The target is an AMP-binding protein from an unclassified Streptomyces.

Target sequence: MPGLFAEAAATDPGAPALVHGDTVLSFHEVGGRAARLAHELIARGVGPEDLVALMLPRTEEMIVGILAVHQAGAAYLPLDPDYPAERLTFMLADASPALLLTTTALADRTGHPATVLLDDPGTRA

Starting minibinder sequence: DRTFEFIGKNGTASLIFKEDYLRIKIGNEKNGDDVTFFIPFASDEPQKKKLLSLAESFIEFFKRLDEAANQ

Folding the sequences together gives this model.
């Protein structure tokens, strides 16, 4: 199923899609990040019956993460990175998601055996 | 126009449906930064349905995030 976001990016891929302070990302840039992440999730075995935990900052990473999980067809479990570590650990143990999606800066807040970092070039390579 | 707002302990989110686009804004209370994301609407109903599915995904994400913060 082609994603609606990919269709918009194809129409005017250079147009502004995301603004964060002085940073502007085009539809092409946002769509590319989301698609690459979705493909990585799928390659790791994520599918429509899986739960993906999202522990992301309120930046463009949160948008990219939501788009990627939506494109992979999976369900999500939002985790606020500002919760106490004990609460984050409890929520992960209780829900037992297939994968935790987070960033390098937040990864030490809690742990999961299958963690993907959005901002790690080695993970995306 | 329809507006959905989510106000949590550590941040906010809003979705505003305009005639030709959806605007999603997320804010971080700690540093005052906002991220604004725009999704243009196609004029025809089939593409509008695909956009609404995506918009519902964002709404559910923030709804679940708010519910967890209030527990």
């Amino acid at each position: 199923m082609p994603g609606l976001f990919a269709e918009a990016a194809a129409t005017d891929p250079g147009a502004p899609a995301l603004v964060h302070g002085d940073t502007v990302l085009s539809f092409h840039e946002v769509g590319g990040r989301a698609a690459r992440l979705a493909h990585e999730l799928i390659a790791r075995g994520v599918g429509p019956e899986d739960l993906v935990a999202l522990m992301l900052p309120r930046t463009e990473e949160m948008i990219v993460g939501i788009l990627a999980v939506h494109q992979a067809g999976a369900a999500y479990l939002p985790l606020d990175p500002d919760y106490p570590a004990e609460r984050l650990t409890f929520m992960l143990a209780d829900a037992s998601p297939a994968l935790l999606l987070t960033t390098t800066a937040l990864a030490d807040r809690t742990g999961h055996p299958a963690t993907v970092l959005l901002d790690d070039p080695g993970t995306r390579a | 126009d329809r507006t959905f707002e989510f106000i949590g302990k550590n941040g906010t989110a809003s979705l505003i449906f305009k005639e030709d686009y959806l605007r999603i804004k997320i804010g971080n209370e700690k540093n005052g930064d906002d991220v604004t994301f725009f999704i243009p609407f196609a004029s025809d109903e089939p593409q509008k349905k695909k956009l609404l599915s995506l918009a519902e995904s964002f709404i559910e994400f923030f709804k679940r995030l708010d519910e967890a913060a209030n527990q």

Every structure and binding outcome here is a computed prediction, with no experiment behind it.

Q: Does F37->L/D66->Y/A68->Q in the binder leave binding intact?

A: Yes, and it improves predicted binding, making this mutant the running best. The smaller L37 keeps target F5, A17 and I63 but gives up L18, V30 and L67. Binder Y66 grazes target R58, while Q68 adds a hydrogen bond to the target's P78 backbone and packing against M91. Any of the three mutations could be responsible.

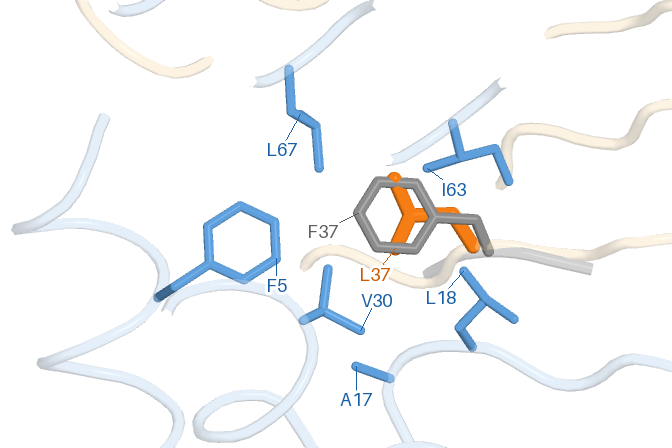
F37->L, with the old side chain gray, the new one orange, and target residues including F5, A17 and I63 blue. The close-ups each come from a single predicted structure, whose polar contacts are dashed; only those that persist from model to model count as bonds in the text.

Q: Is V35->S/P40->L/Q71->W bad news for binding?

A: Yes, the prediction is worse. Binder V35 nestles against target L18, H20, T59 and I63, whereas serine makes only a backbone hydrogen bond to H20. L40 loses target A8, and W71 gains packing with target R87 and F90. The lost hydrophobic contact plausibly outweighs that gain.

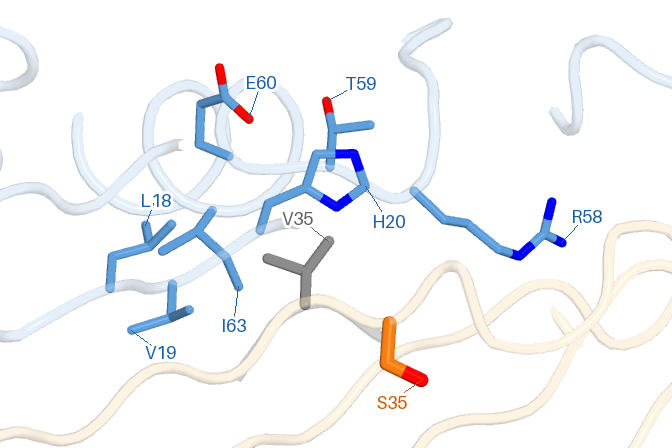
V35->S beside target L18, H20, T59 and I63.

Q: Is D34->E/F38->R/L54->Q predicted to improve on the running best?

A: Yes, it is an improvement and becomes the running best. Q54, on the binder's helix, keeps target L67 and H70 and adds L4. R38 preserves the backbone pairing with target A17, and E34 stays peripheral. Elsewhere, binder K30 gains a salt bridge to target D82, and binder I39 meets target L4 and F5, so the benefit may be partly indirect.

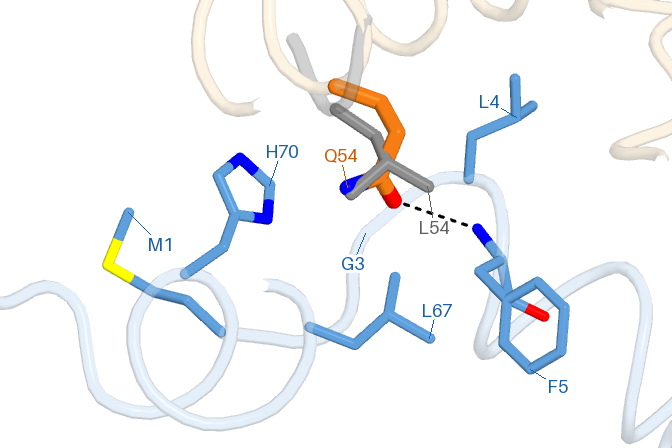
L54->Q among target L4, L67 and H70.

Q: What does S14->R/D33->I/K50->R do to binding?

A: It severely impairs predicted binding, leaving no reliable model of the complex. In the running best, S14 has no stable target contact, K50 brushes target L4, and D33 hydrogen-bonds to target H20. An isoleucine side chain cannot make that bond, which is one possible cause.

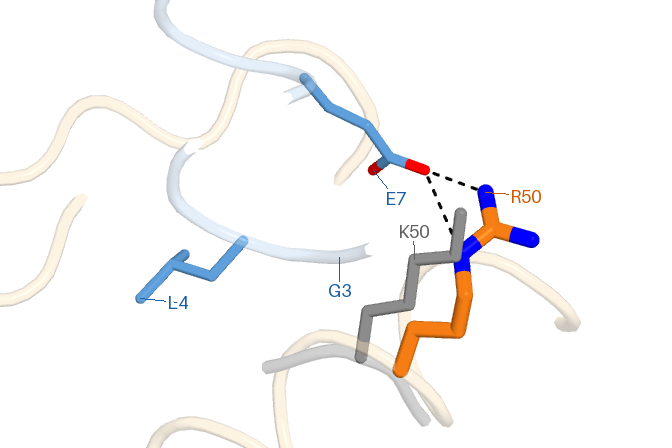
K50->R near target G3, L4 and E7.

Q: Does T3->L/G27->F/K50->R leave binding intact?

A: Yes, predicted binding is essentially untouched, and the running best stays. L3 lies off the interface, F27 only skims target R58, and R50 skims target M1, P2 and L4. This suggests that K50->R alone does not explain the previous collapse.

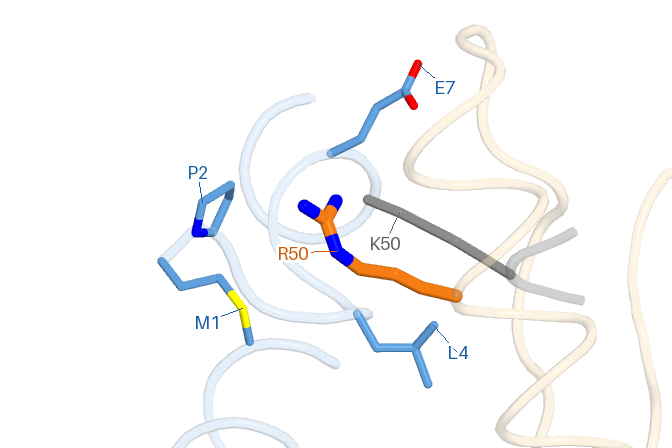
K50->R near target M1, P2, L4 and E7.

Q: Is F4->Y/D33->I/R64->T bad news for the binder?

A: Yes, the predicted loss is large. I33 touches target H20 without the hydrogen bond. The short T64 still meets target P78 but loses arginine's bond to the Y76 backbone, while binder position 4 stays out of contact. Those missing bonds may matter, as may the loss of binder K30's salt bridge.

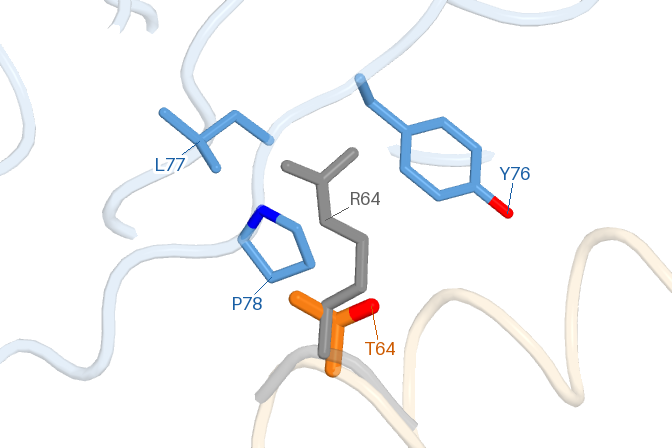
R64->T beside target Y76, L77 and P78.

Q: Is the E34->Q/T36->Y/F41->W mutant predicted to be an improvement?

A: No, it is a step backward. Q34 remains marginal, Y36 keeps the backbone pairing with target V19, and W41 finds no lasting partner. Binder P40 slips away from target A8, but the contacts offer no clear explanation.

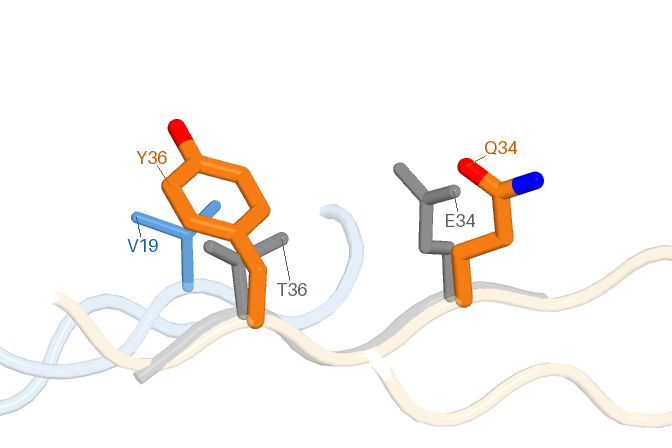
T36->Y/E34->Q beside target V19.

Q: How does K30->Y/S57->F/Y66->Q affect binding?

A: It impairs modelled binding. F57 extends the helix's packing to target I66, V69 and Y76. However, Y30 gives up the salt bridge to target D82, and Q66 loses the hydrogen bond that Y66 makes to target R58 in the running best. The extra hydrophobic contact apparently fails to repay those polar losses.

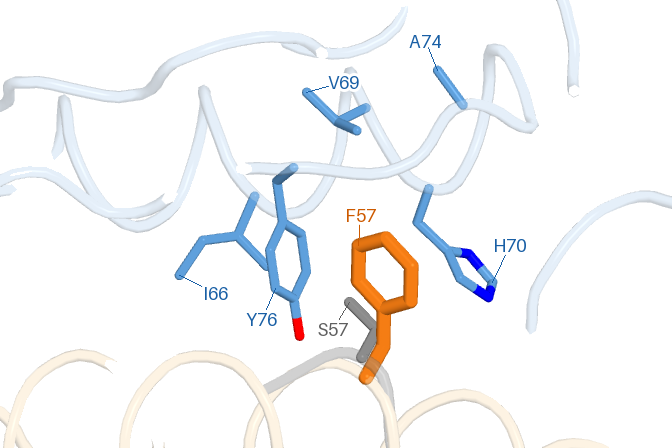
S57->F among target I66, V69, H70 and Y76.

Q: Does binding stay intact with K50->E/Q54->E/E56->K?

A: No, binding is predicted to suffer. E50 settles against target G3 and L4 but brings a negative charge close to E7, a likely source of repulsion. E54 trades target L67 and H70 for G3 and hydrogen bonds to the backbone of L4 and F5. K56 stays off the interface.

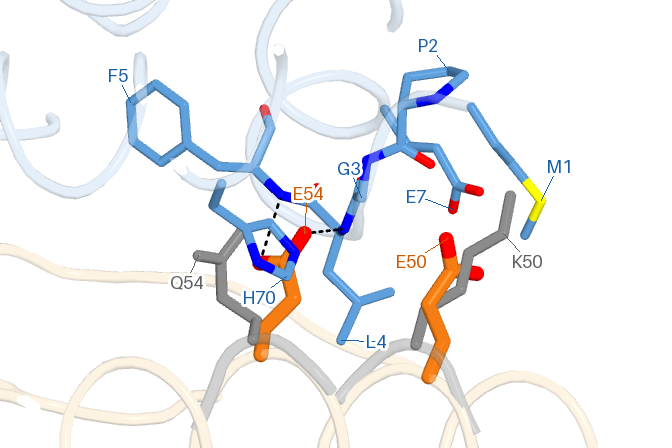
Q54->E/K50->E with target L4, F5, E7 and H70.

Q: Is I26->W/P40->Y/R64->V bad news for binding?

A: Yes, the prediction is far worse, and the binder cannot be placed reliably. I26 normally fits against target R58, M62 and I63, and P40 against target A8 and F27. Large rings may crowd these sites, and valine cannot reproduce R64's side-chain hydrogen bond to target Y76.

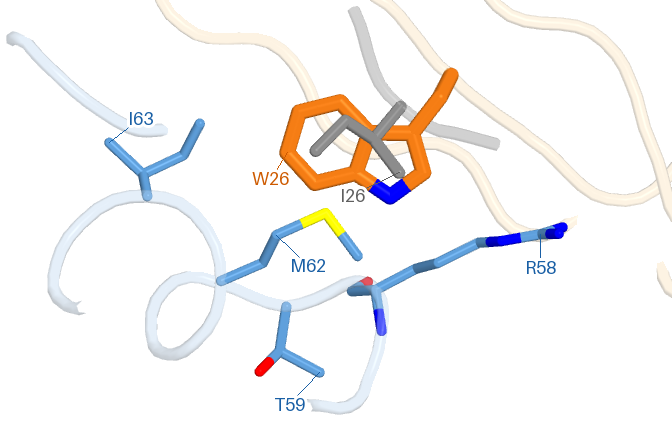
I26->W beside target R58, M62 and I63.

Q: Is I39->F/S53->A/E60->K expected to beat the running best?

A: No, it is a large step backward, with no trustworthy bound arrangement. Phenylalanine may fit poorly where I39 meets target L4 and F5, and alanine lacks the hydroxyl that links S53 to target H20. E60 has only glancing contact with target Y76 to lose, although its charge reversal could contribute.

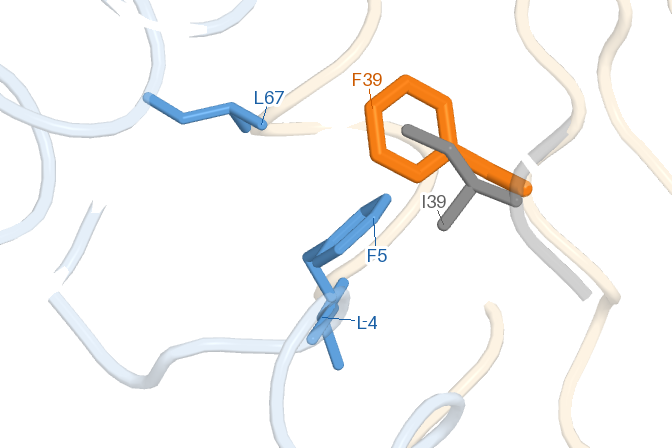
I39->F near target L4, F5 and L67.

Q: What does K30->Y/D33->M/Y66->W do to binding?

A: It sharply impairs computed binding and leaves the binder's position uncertain. The original side chains make polar links to target D82, H20 and R58, respectively. The replacements remove the positive charge, carboxylate and hydroxyl involved, which plausibly unfastens the interface in several places at once.

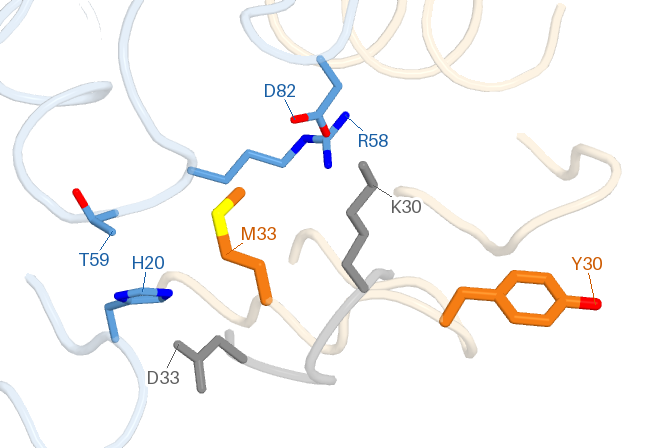
D33->M/K30->Y with target H20, R58 and D82.

Q: Does I26->F/Q54->N/E60->K leave binding intact?

A: No, it weakens predicted binding. F26 retains target R58, M62 and I63, but N54, one carbon shorter than glutamine, loses target L67 and H70 and rests against G3 and L4. K60 makes no lasting contact. The shorter reach may be costly, as may lost links from binder N10 and K30 to target D80 and D82.

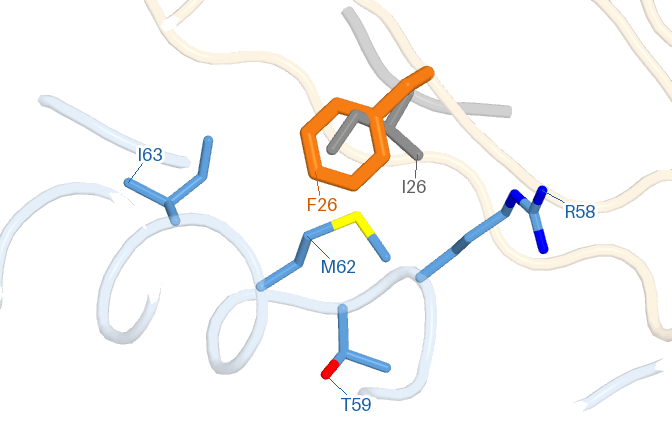
I26->F beside target R58, M62 and I63.

Q: Does K30->L/L37->F/Y66->Q spell bad news for the binder?

A: Yes, predicted binding falls steeply. Restoring F37 recovers target L18, V30 and L67 but loses F5. Meanwhile, L30 and Q66 let go of target D82 and R58. As with the earlier F57 mutant, broader aromatic packing seems unable to make up for those polar links.

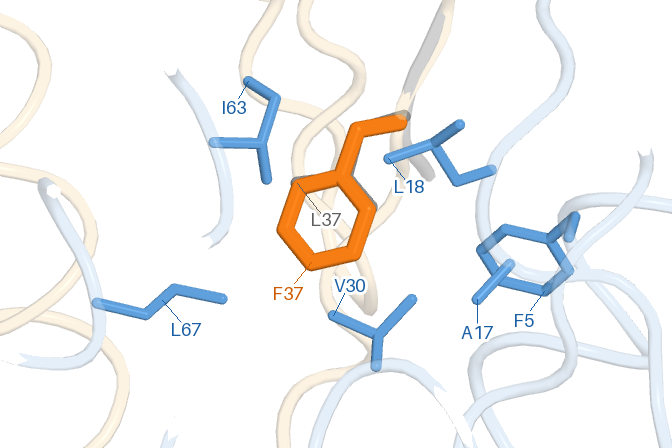
L37->F among target F5, L18, V30 and L67.

Q: Is T36->I/K50->R/S57->K predicted to improve on the running best?

A: No, it is a step backward, even though R50 forms a salt bridge with target E7. I36 keeps its backbone bond to target V19, and K57 keeps target H70 and Y76. The cost may lie nearby: binder S53 and F61 lose their hydrogen bonds to target H70 and Y76, and binder Q54 loses target L4.

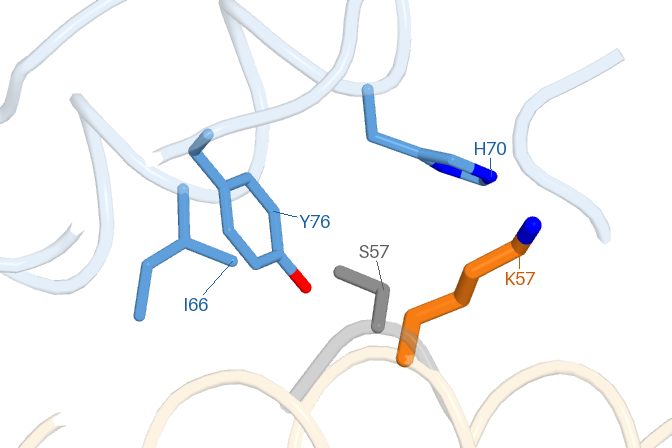
S57->K beside target I66, H70 and Y76.

Q: What effect does N28->D/Q54->H/L65->S have on binding?

A: It greatly impairs predicted binding, and no dependable complex emerges. Serine is probably too small to replace L65 against target P78 and D80, while histidine's ring may fit less well than flexible Q54 among target L4, L67 and H70. The original N28 only grazes target R58.

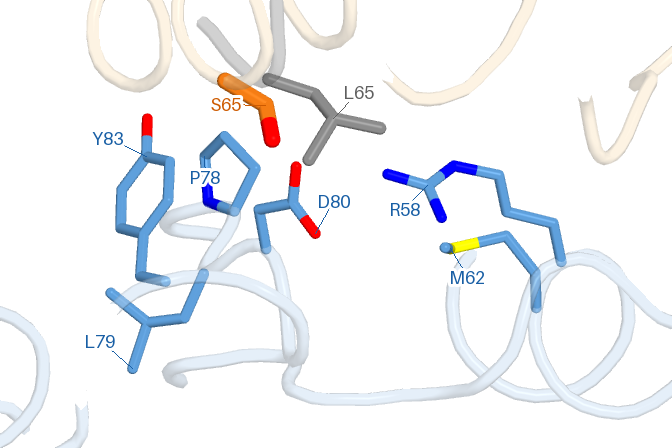
L65->S near target M62, P78 and D80.

Q: Does I39->Y/F61->H/Y66->L leave binding intact?

A: No, modelled binding is far poorer, and the binding geometry is uncertain. Binder F61 normally occupies a hydrophobic patch formed by target L54, M62, I66, Y76 and P78, which likely suits polar histidine badly. Y39 also adds bulk near target L4 and F5, and L66 cannot supply tyrosine's hydrogen bond to target R58.

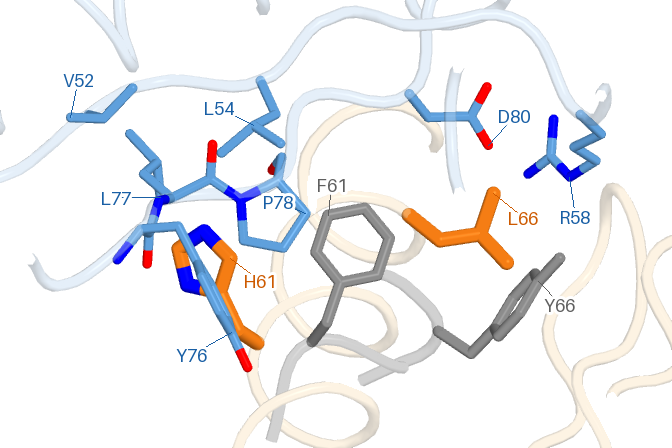
F61->H/Y66->L, laid onto the earlier design's pose, with target L54, R58, Y76 and P78.

Q: Is L37->F/E56->K/Y66->L bad news for binding?

A: Yes, the prediction is worse. F37 adds target L18, V30 and L67, this time keeping F5, and K56 stays out of contact. L66 merely brushes target R58, so the missing hydrogen bond is a reasonable suspect, though it is not tested alone.

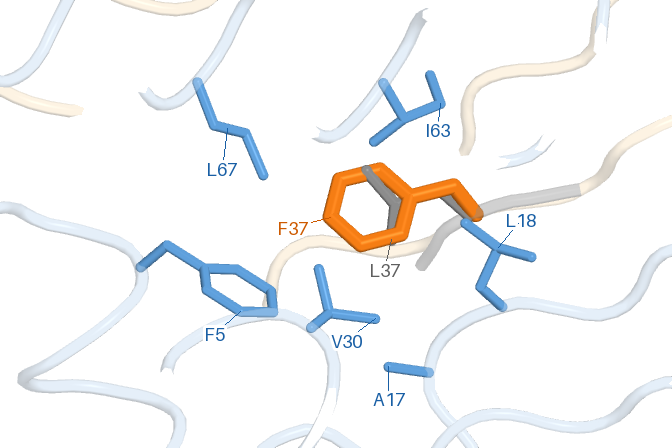
L37->F with target F5, A17, L18, V30, I63 and L67.

The best design overall carries F37->L/D66->Y/A68->Q together with D34->E/F38->R/L54->Q. Its interface is modelled with confidence, and it is predicted to bind far better than the start.

Final sequence: DRTFEFIGKNGTASLIFKEDYLRIKIGNEKNGDEVTLRIPFASDEPQKKKLLSQAESFIEFFKRLYEQANQ

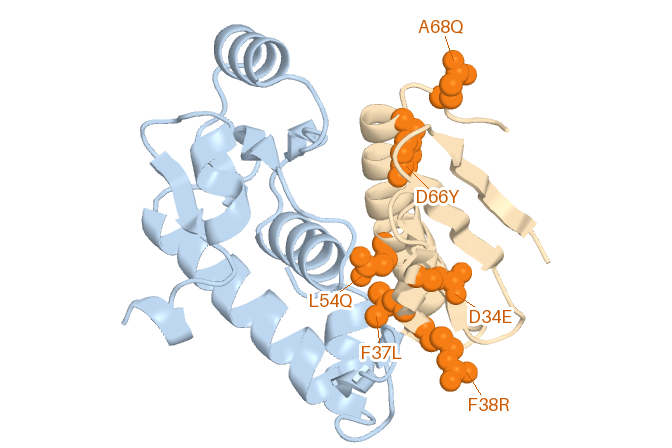
The final complex, with the target pale blue, the binder pale orange and the side chains that differ from the start as orange spheres.

So what does this target want? Because the mutations come in groups, each preference is an inference. The predictions favor a binder strand whose backbone at positions 36 and 38 pairs with target V19 and A17, supported by modest hydrophobic side chains at binder I26, V35, L37, I39 and P40. On the binder's helix, they favor keeping hydrophobic F58, F61 and L65 against the surface around target I66, L67 and P78, with glutamine at binder position 54 spanning target L4, L67 and H70.

Around that core, the predictions favor specific polar partners: acidic D33 and the S53 hydroxyl for target H20 and H70, positive K30 for target D82, the long donor R64 for the target's Y76 backbone, and Y66 for target R58. They disfavor mutants that trade these links for bulk, put large rings at binder positions 26 or 39, make 35, 61 or 65 polar, or bring a negative charge near target E7.